Side-chain swaps in a minibinder against an XRE family regulator

The target is an XRE family transcriptional regulator from Frankiaceae: MSEAGHREPLGQRIRRARLDRQLSGVQLARRVGVHPSNISRIENGDTTSPTAELLQRIAHALELDQAELLVYLGLTVPRAIPPLHAYLRATYPGLPDEAIQEAEDAVTRIAERYEAGPRET

The starting minibinder has 78 residues: MNINIKSEPYRKVMAKASEKQKRAFFLALKLQGLLPSENPFKSPRDLRDMLKMLVDDPIGFPEYREFFKKLLEYAKKL

Folding the sequences together gives this model.
């Protein structure tokens, strides 16, 4: 199994984040507004695919970047682009911080050169 | 919030529990703010999945772990 391309399952990531915040699965379910069996299924990988809306509520309750969780499902980037560093860390976990900073600086320079603001496509 | 006693899987599991175990289970759910009011267990699978989490969760109700294991064993038979 390739170490460079491996990403932990979504449910394991959610469980780790919950435990880091000292929340029980029941407490997370209450904060998200779902039955505890839904949290159990997601963490154990027993659900086929949580909705993006459910993942967004989970990310909010756990103070996680929504984009990080959505990438685990292979979903496209939301209409609002997440912070570039979060995308790069989720997609290329081997990138050093220097490369991430270089990429962010480059995007900033380009945006400033062209007076670019966010544009809906 | 009252547990919905109309749920057949729930009623079968709770019928096997002692009164002390029932009180501990309700107290544990009440302390976590998850005391169902109407139909907490729509299916035997929902009950099993909730109990699996209660058994394995390091946060929450560790002092009731053996009770939850006993309930889970009953729920596997539903």
């Amino acid at each position: 199994m390739s170490e460079a391309g491996h990403r932990e399952p979504l449910g394991q990531r959610i469980r780790r984040a919950r435990l880091d915040r000292q929340l029980s699965g029941v407490q997370l379910a209450r904060r998200v507004g779902v039955h505890p069996s839904n949290i159990s299924r997601i963490e154990n990988g027993d659900t086929t695919s949580p909705t993006a809306e459910l993942l967004q509520r989970i990310a909010h309750a756990l103070e996680l970047d929504q984009a990080e969780l959505l990438v685990y499902l292979g979903l496209t980037v939301p209409r609002a682009i997440p912070p570039l560093h979060a995308y790069l860390r989720a997609t290329y976990p081997g990138l050093p911080d220097e490369a991430i900073q270089e990429a962010e600086d480059a995007v900033t320079r380009i945006a400033e050169r062209y007076e670019a603001g966010p544009r809906e496509t | 919030m009252n547990i919905n006693i109309k749920s057949e899987p729930y009623r079968k599991v709770m019928a096997k529990a002692s009164e002390k175990q029932k009180r501990a289970f309700f107290l544990a759910l009440k302390l976590q703010g998850l005391l169902p009011s109407e139909n907490p267990f729509k299916s035997p699978r929902d009950l099993r999945d909730m109990l699996k989490m209660l058994v394995d969760d390091p946060i929450g109700f560790p002092e009731y772990r053996e009770f939850f294991k006993k309930l889970l064993e009953y729920a596997k038979k539903l």

The site on the target is mostly helical. It offers positive charge at R15, R18, R30 and R41, nonpolar surface at L19, L23, V26, P36 and I39, and polar groups at H35, S37, S40 and D46. Every structure and binding outcome here comes from computation, and nothing was measured. Each design is compared with the reference, the best design so far. The first reference is the starting binder, which has no reliable placement on the target.

1. D46P/D49E/M53D ranks below the reference in predicted binding. All three swaps sit in binder helix 3, where proline could strain the backbone. Neither design docks convincingly, so there are no contacts to test that idea.

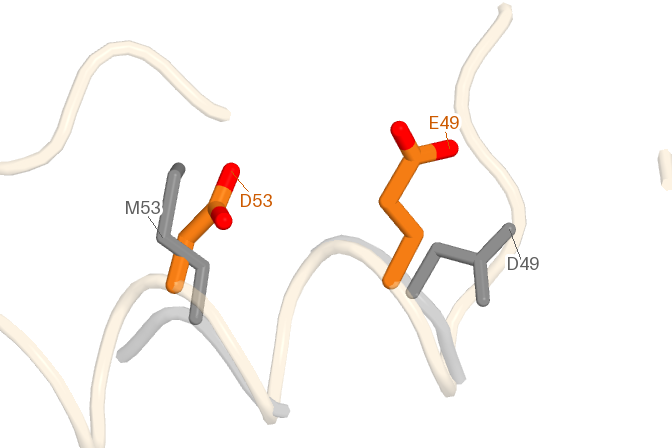
M53D and D49E, with old side chains in gray and new ones in orange; target residues, blue when drawn, are too distant to appear. Throughout, dashed lines are the polar contacts of just the one model drawn; the text follows the consensus of the predictions, so the two can differ.

2. Introduced into this binder, P58T is a predicted setback. Threonine may loosen a loop that proline holds rigid, but the binder's placement is uncertain before and after, leaving the cause open.

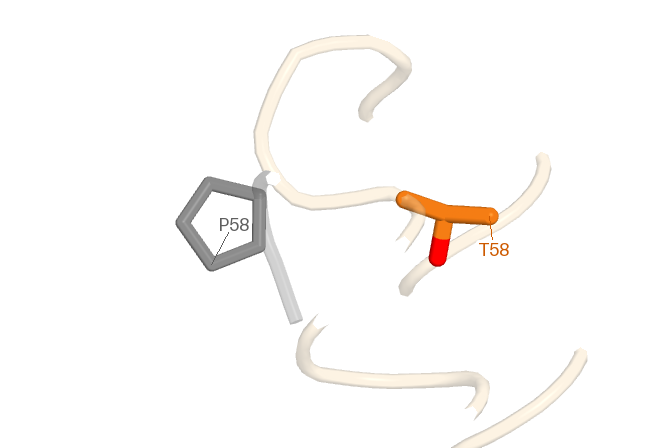
P58T, with no target residue near enough to draw.

3. With G33E/L34M, modelled binding comes out weaker than for the reference. The loop after binder helix 2 trades a flexible glycine for a charge and a branched side chain for an unbranched one. Again, no dependable pose explains the result.

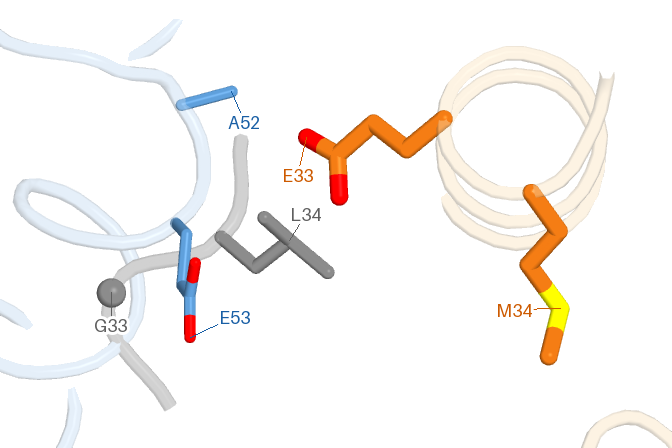
G33E and L34M beside target A52 and E53.

4. A28V/Q32E beats the reference in predicted binding and takes its place. The binder now settles into a defined pose. In its helix 2, E32 rests against target V26, while V28 makes no lasting contact. An acid plausibly suits the neighborhood of target R30, though the swaps arrive together and neither can claim the gain alone.

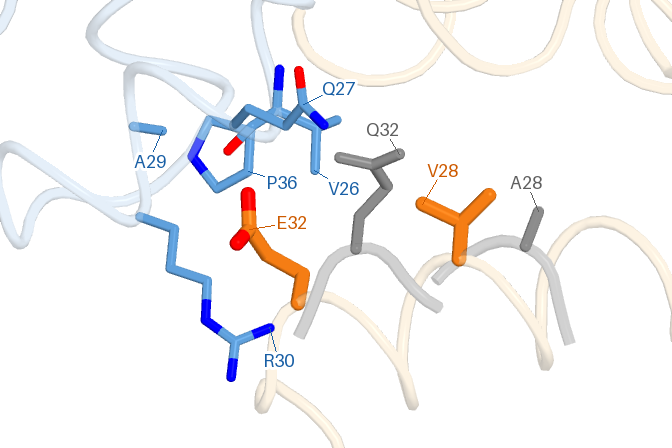
A28V and Q32E with target V26, Q27, A29, R30 and P36.

5. The swap I59S is a large setback for predicted binding. In the reference, binder loop residue I59 lies against target L19, Q22, L23 and S24. With serine, the binder has no reliable pose. A small polar side chain probably cannot cover this leucine-rich patch.

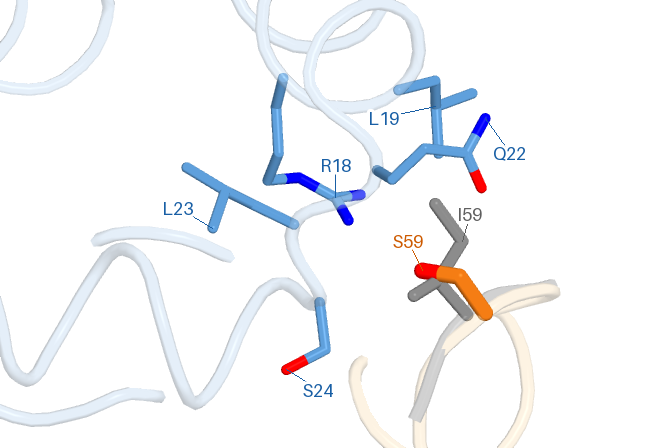
I59S with target R18, L19, Q22, L23 and S24.

6. With L31E, computed binding comes out stronger, and the swap is carried forward. L31, in binder helix 2, only grazes target R30, whereas E31 hydrogen bonds to it through the binder's backbone. Since that bond does not use the side chain, glutamate may help indirectly, perhaps by adding negative charge near the arginine.

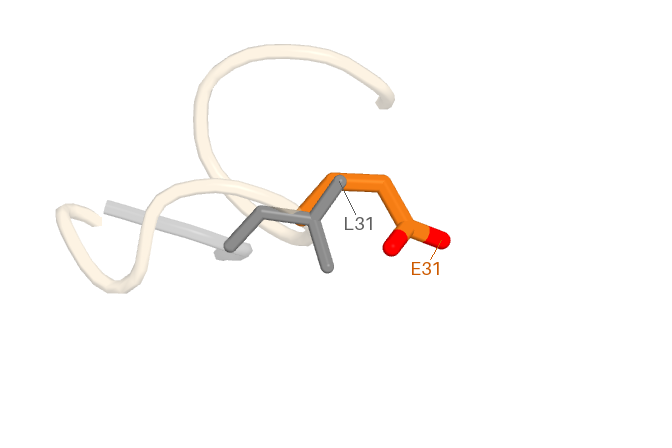
L31E, with no target residue within drawing distance.

7. L34V/R45Q/P58A falls far below the reference in predicted binding. Each swap alters a contact: binder L34 touches target P36, binder P58 touches target L19, and binder R45 lies along target R41 while hydrogen bonding to the backbone of target D46. The variant has no clear placement, and any of the three could be responsible.

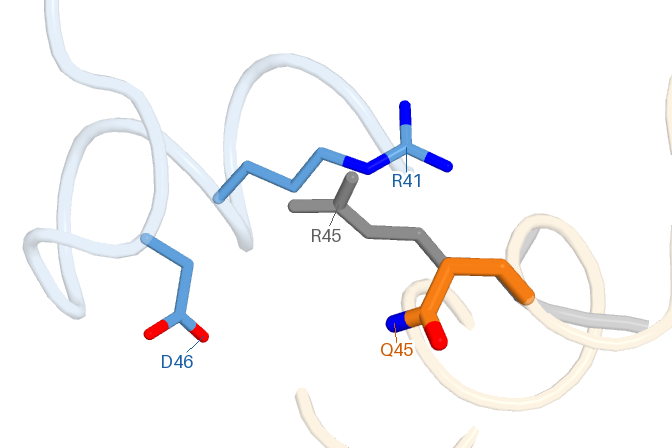
R45Q beside target R41 and D46.

8. Introduced together, Q21F/I59L is a major predicted setback. Binder position 21, in helix 2, makes no steady contact either way. L59 keeps the isoleucine's contacts with target Q22, L23 and S24 and adds L19, but elsewhere binder F41 loses its contact with target H35. The binder may have shifted, although the contacts at the swapped positions do not explain the drop.

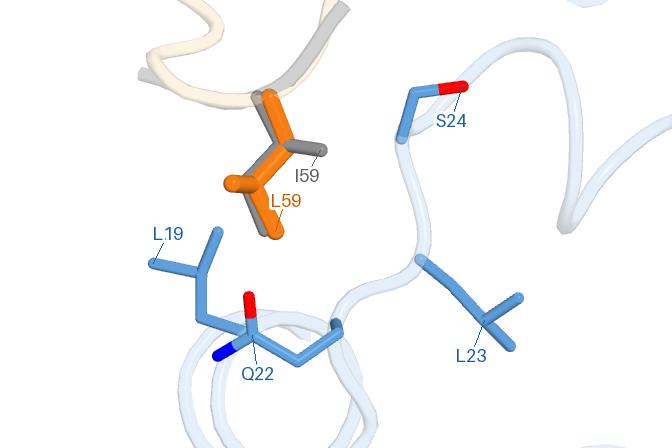
I59L with target L19, Q22, L23 and S24.

9. With E32K/I59F, modelled binding is far weaker than for the reference, and the pose becomes uncertain. In the reference, binder E32 touches target V26 and forms a salt bridge with target R30, which lysine could repel. Phenylalanine may also be too bulky for the target's Q22 to S24 stretch, where binder I59 sits. The two effects cannot be separated.

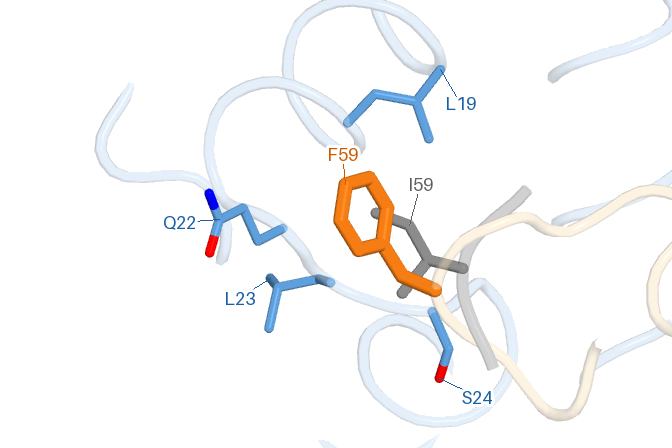
I59F with target L19, Q22, L23 and S24.

10. R45Q/D49V is predicted to bind far worse than the reference, with no dependable pose. Binder D49, in helix 3, touches target S37, forms a salt bridge with target R41 and hydrogen bonds through its own backbone to target S40. Valine removes a charge close to the like-charged target D46, but it also forfeits the salt bridge. Losing binder R45 may contribute as well.

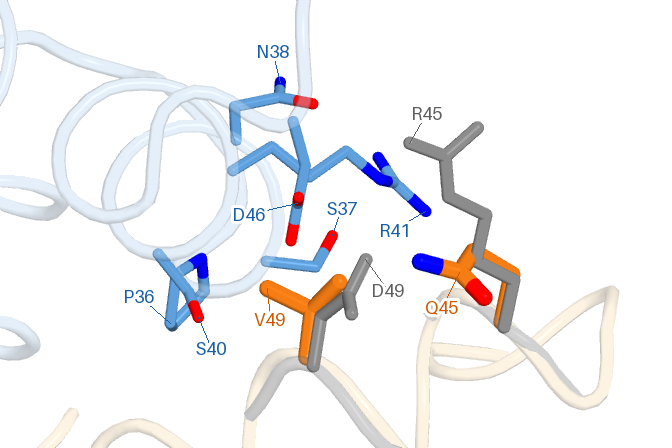
R45Q and D49V with target P36, S37, N38, S40, R41 and D46.

11. On its own, R45K is a large setback for expected binding. The charge is unchanged, yet the binder no longer docks convincingly. Despite the like charges, binder R45 lies against target R41, and it also bonds to the backbone of target D46. Arginine's flat, hydrogen-bonding tip probably supplies a geometry that lysine cannot.

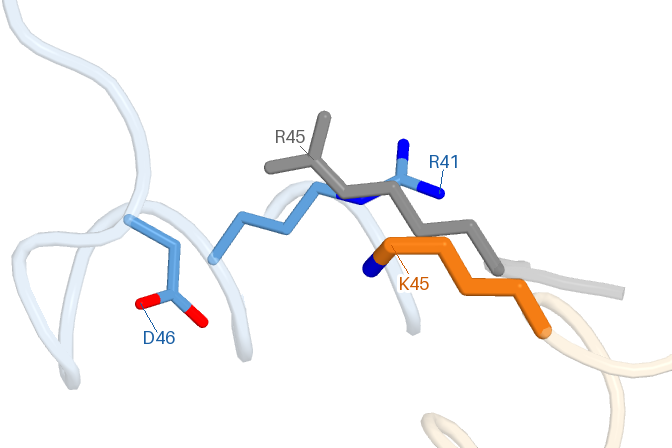
R45K beside target R41 and D46.

12. With F41E/R45H/D57G, predicted binding comes out far weaker, and the placement is unclear. Besides replacing binder R45, this design removes the F41 ring from target H35. It also removes binder D57, a loop residue that forms a salt bridge with target R18 and hydrogen bonds to the backbone of target G25. Each loss is a plausible cause.

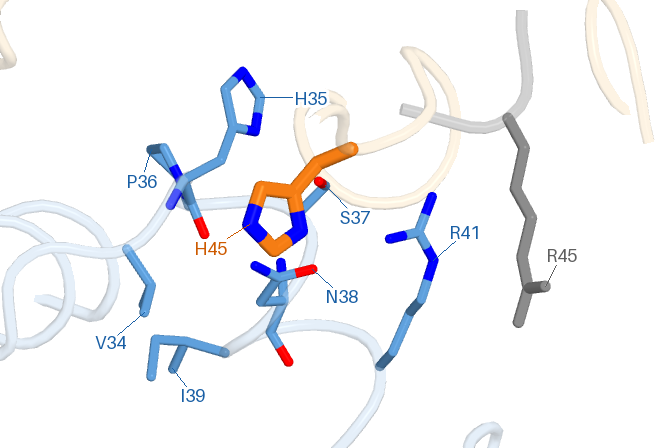
R45H with target residues including H35, P36, S37 and R41.

13. L34E is about level with the reference in predicted binding and is not kept. Binder L34 rests on target P36, while E34 only brushes target R30. Binder L35 takes over the vacated contact and the binder's own P36 meets target G33 and V34, but binder E31 loses its hydrogen bond to target R30. These gains and losses may roughly cancel.

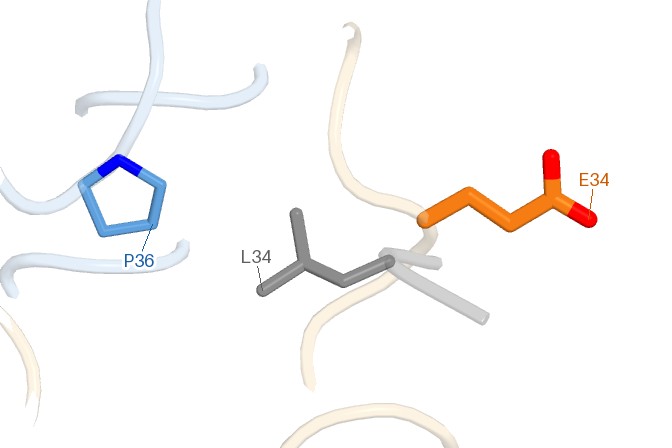
L34E beside target P36.

14. In this binder, S43W/D49Q is a severe predicted setback, leaving no reliable pose. Binder loop residue S43 has no steady contact to lose, whereas glutamine cannot reproduce the salt bridge from binder D49 to target R41. The missing charge is a likely cause, though the bulky tryptophan could also interfere.

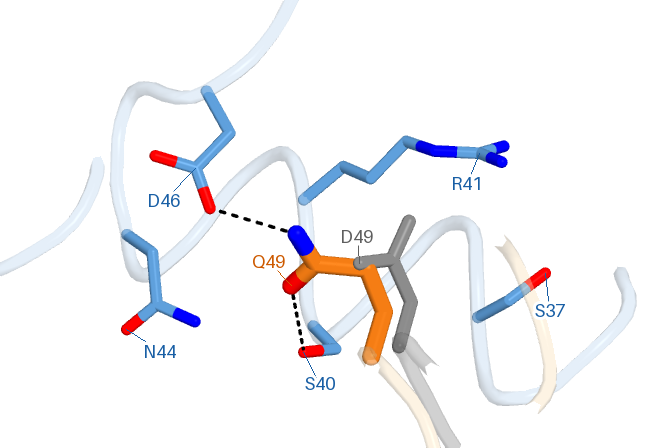
D49Q with target S37, S40, R41, N44 and D46.

15. With F41I/D46E/D49V, computed binding is far weaker than for the reference, and docking is uncertain. Binder D46, in helix 3, hydrogen bonds to target S37 and joins binder D49 in pairing with target R41. Glutamate keeps that charge but may overreach. Its effect is hidden among the other changes, which remove the D49 charge and the ring that meets target H35.

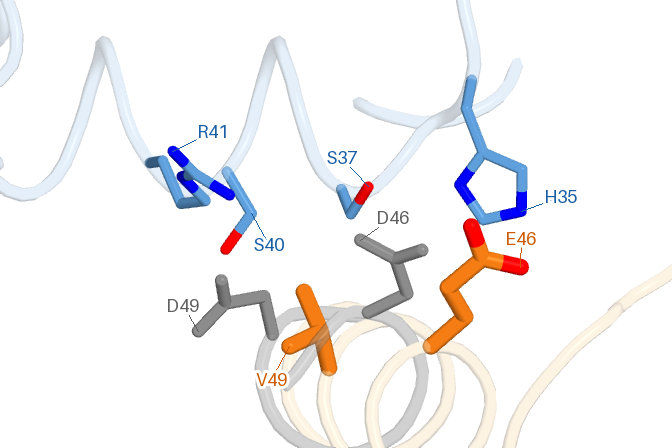
D46E and D49V with target H35, S37, S40 and R41.

16. I3N/V28A ranks far below the reference in predicted binding. Neither binder position touches the target steadily, before or after, yet the hydrogen bond from binder E31 to target R30 disappears. Both swaps reduce nonpolar bulk, so they may disturb the binder's own packing, but the contacts cannot confirm this.

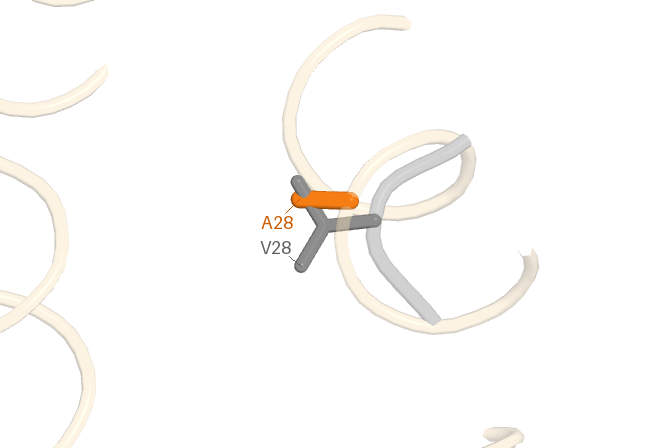
V28A, with no target residue close enough to show.

17. Introduced together, E32A/N39D/K52I improves predicted binding and becomes the reference. Binder A32 gives up the salt bridge to target R30 and only skims target V26, R30 and P36. Binder loop position 39 still has no steady contact, and I52 in helix 3 grazes target S40 as well as the N44 that lysine brushed. The clearer gains lie elsewhere: binder E31, L34 and M53 now meet target V26, H35 and I39, respectively. This suggests a snugger fit, though no single swap can be credited.

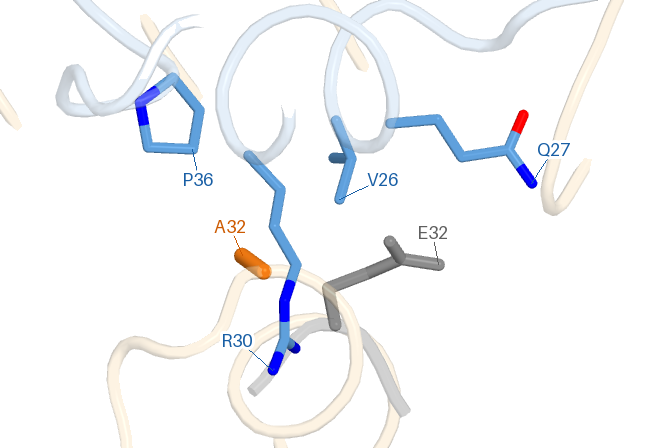
E32A with target V26, Q27, R30 and P36.

Design 17 is the best overall. It carries A28V/L31E/Q32A/N39D/K52I, has a confidently modelled interface and is predicted to bind far better than the start: MNINIKSEPYRKVMAKASEKQKRAFFLVLKEAGLLPSEDPFKSPRDLRDMLIMLVDDPIGFPEYREFFKKLLEYAKKL

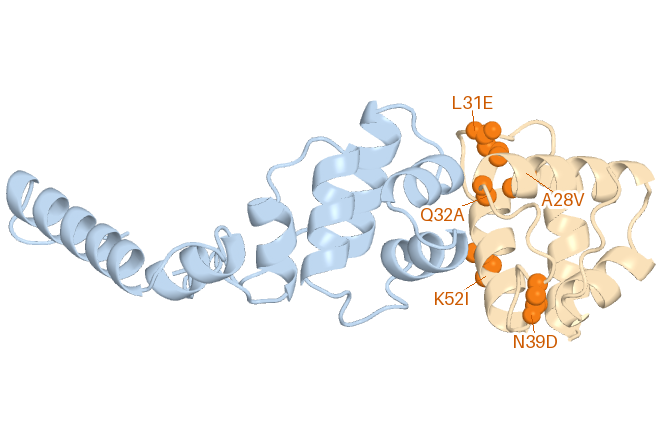
The final complex, with the target in pale blue, the binder in pale orange and the side chains that differ from the start as orange spheres.

For this target, the predictions favor acids facing its arginines and nonpolar side chains covering the surface between them. On binder helix 3, aspartates 46 and 49 pair with target R41, arginine 45 lies alongside it, M50 covers target P36, and M53 spans target V26, P36 and I39. In the following loop, binder D57 pairs with target R18, while binder P58 and I59 cover the patch around target L19. Binder L34 and the aromatic F41 meet target H35, and glutamate is preferred to leucine at binder position 31, near target R30.

The clearest things to avoid are lysine at binder position 45 and serine at 59, each of which sharply lowers predicted binding by itself. Every design that replaces binder F41, D46, D49 or D57 also ranks lower, although always alongside other swaps, and the same caution applies to I3 and V28 away from the interface. The predictions leave more freedom at binder position 34, which tolerates glutamate, and at 32, where the best design does without a salt bridge.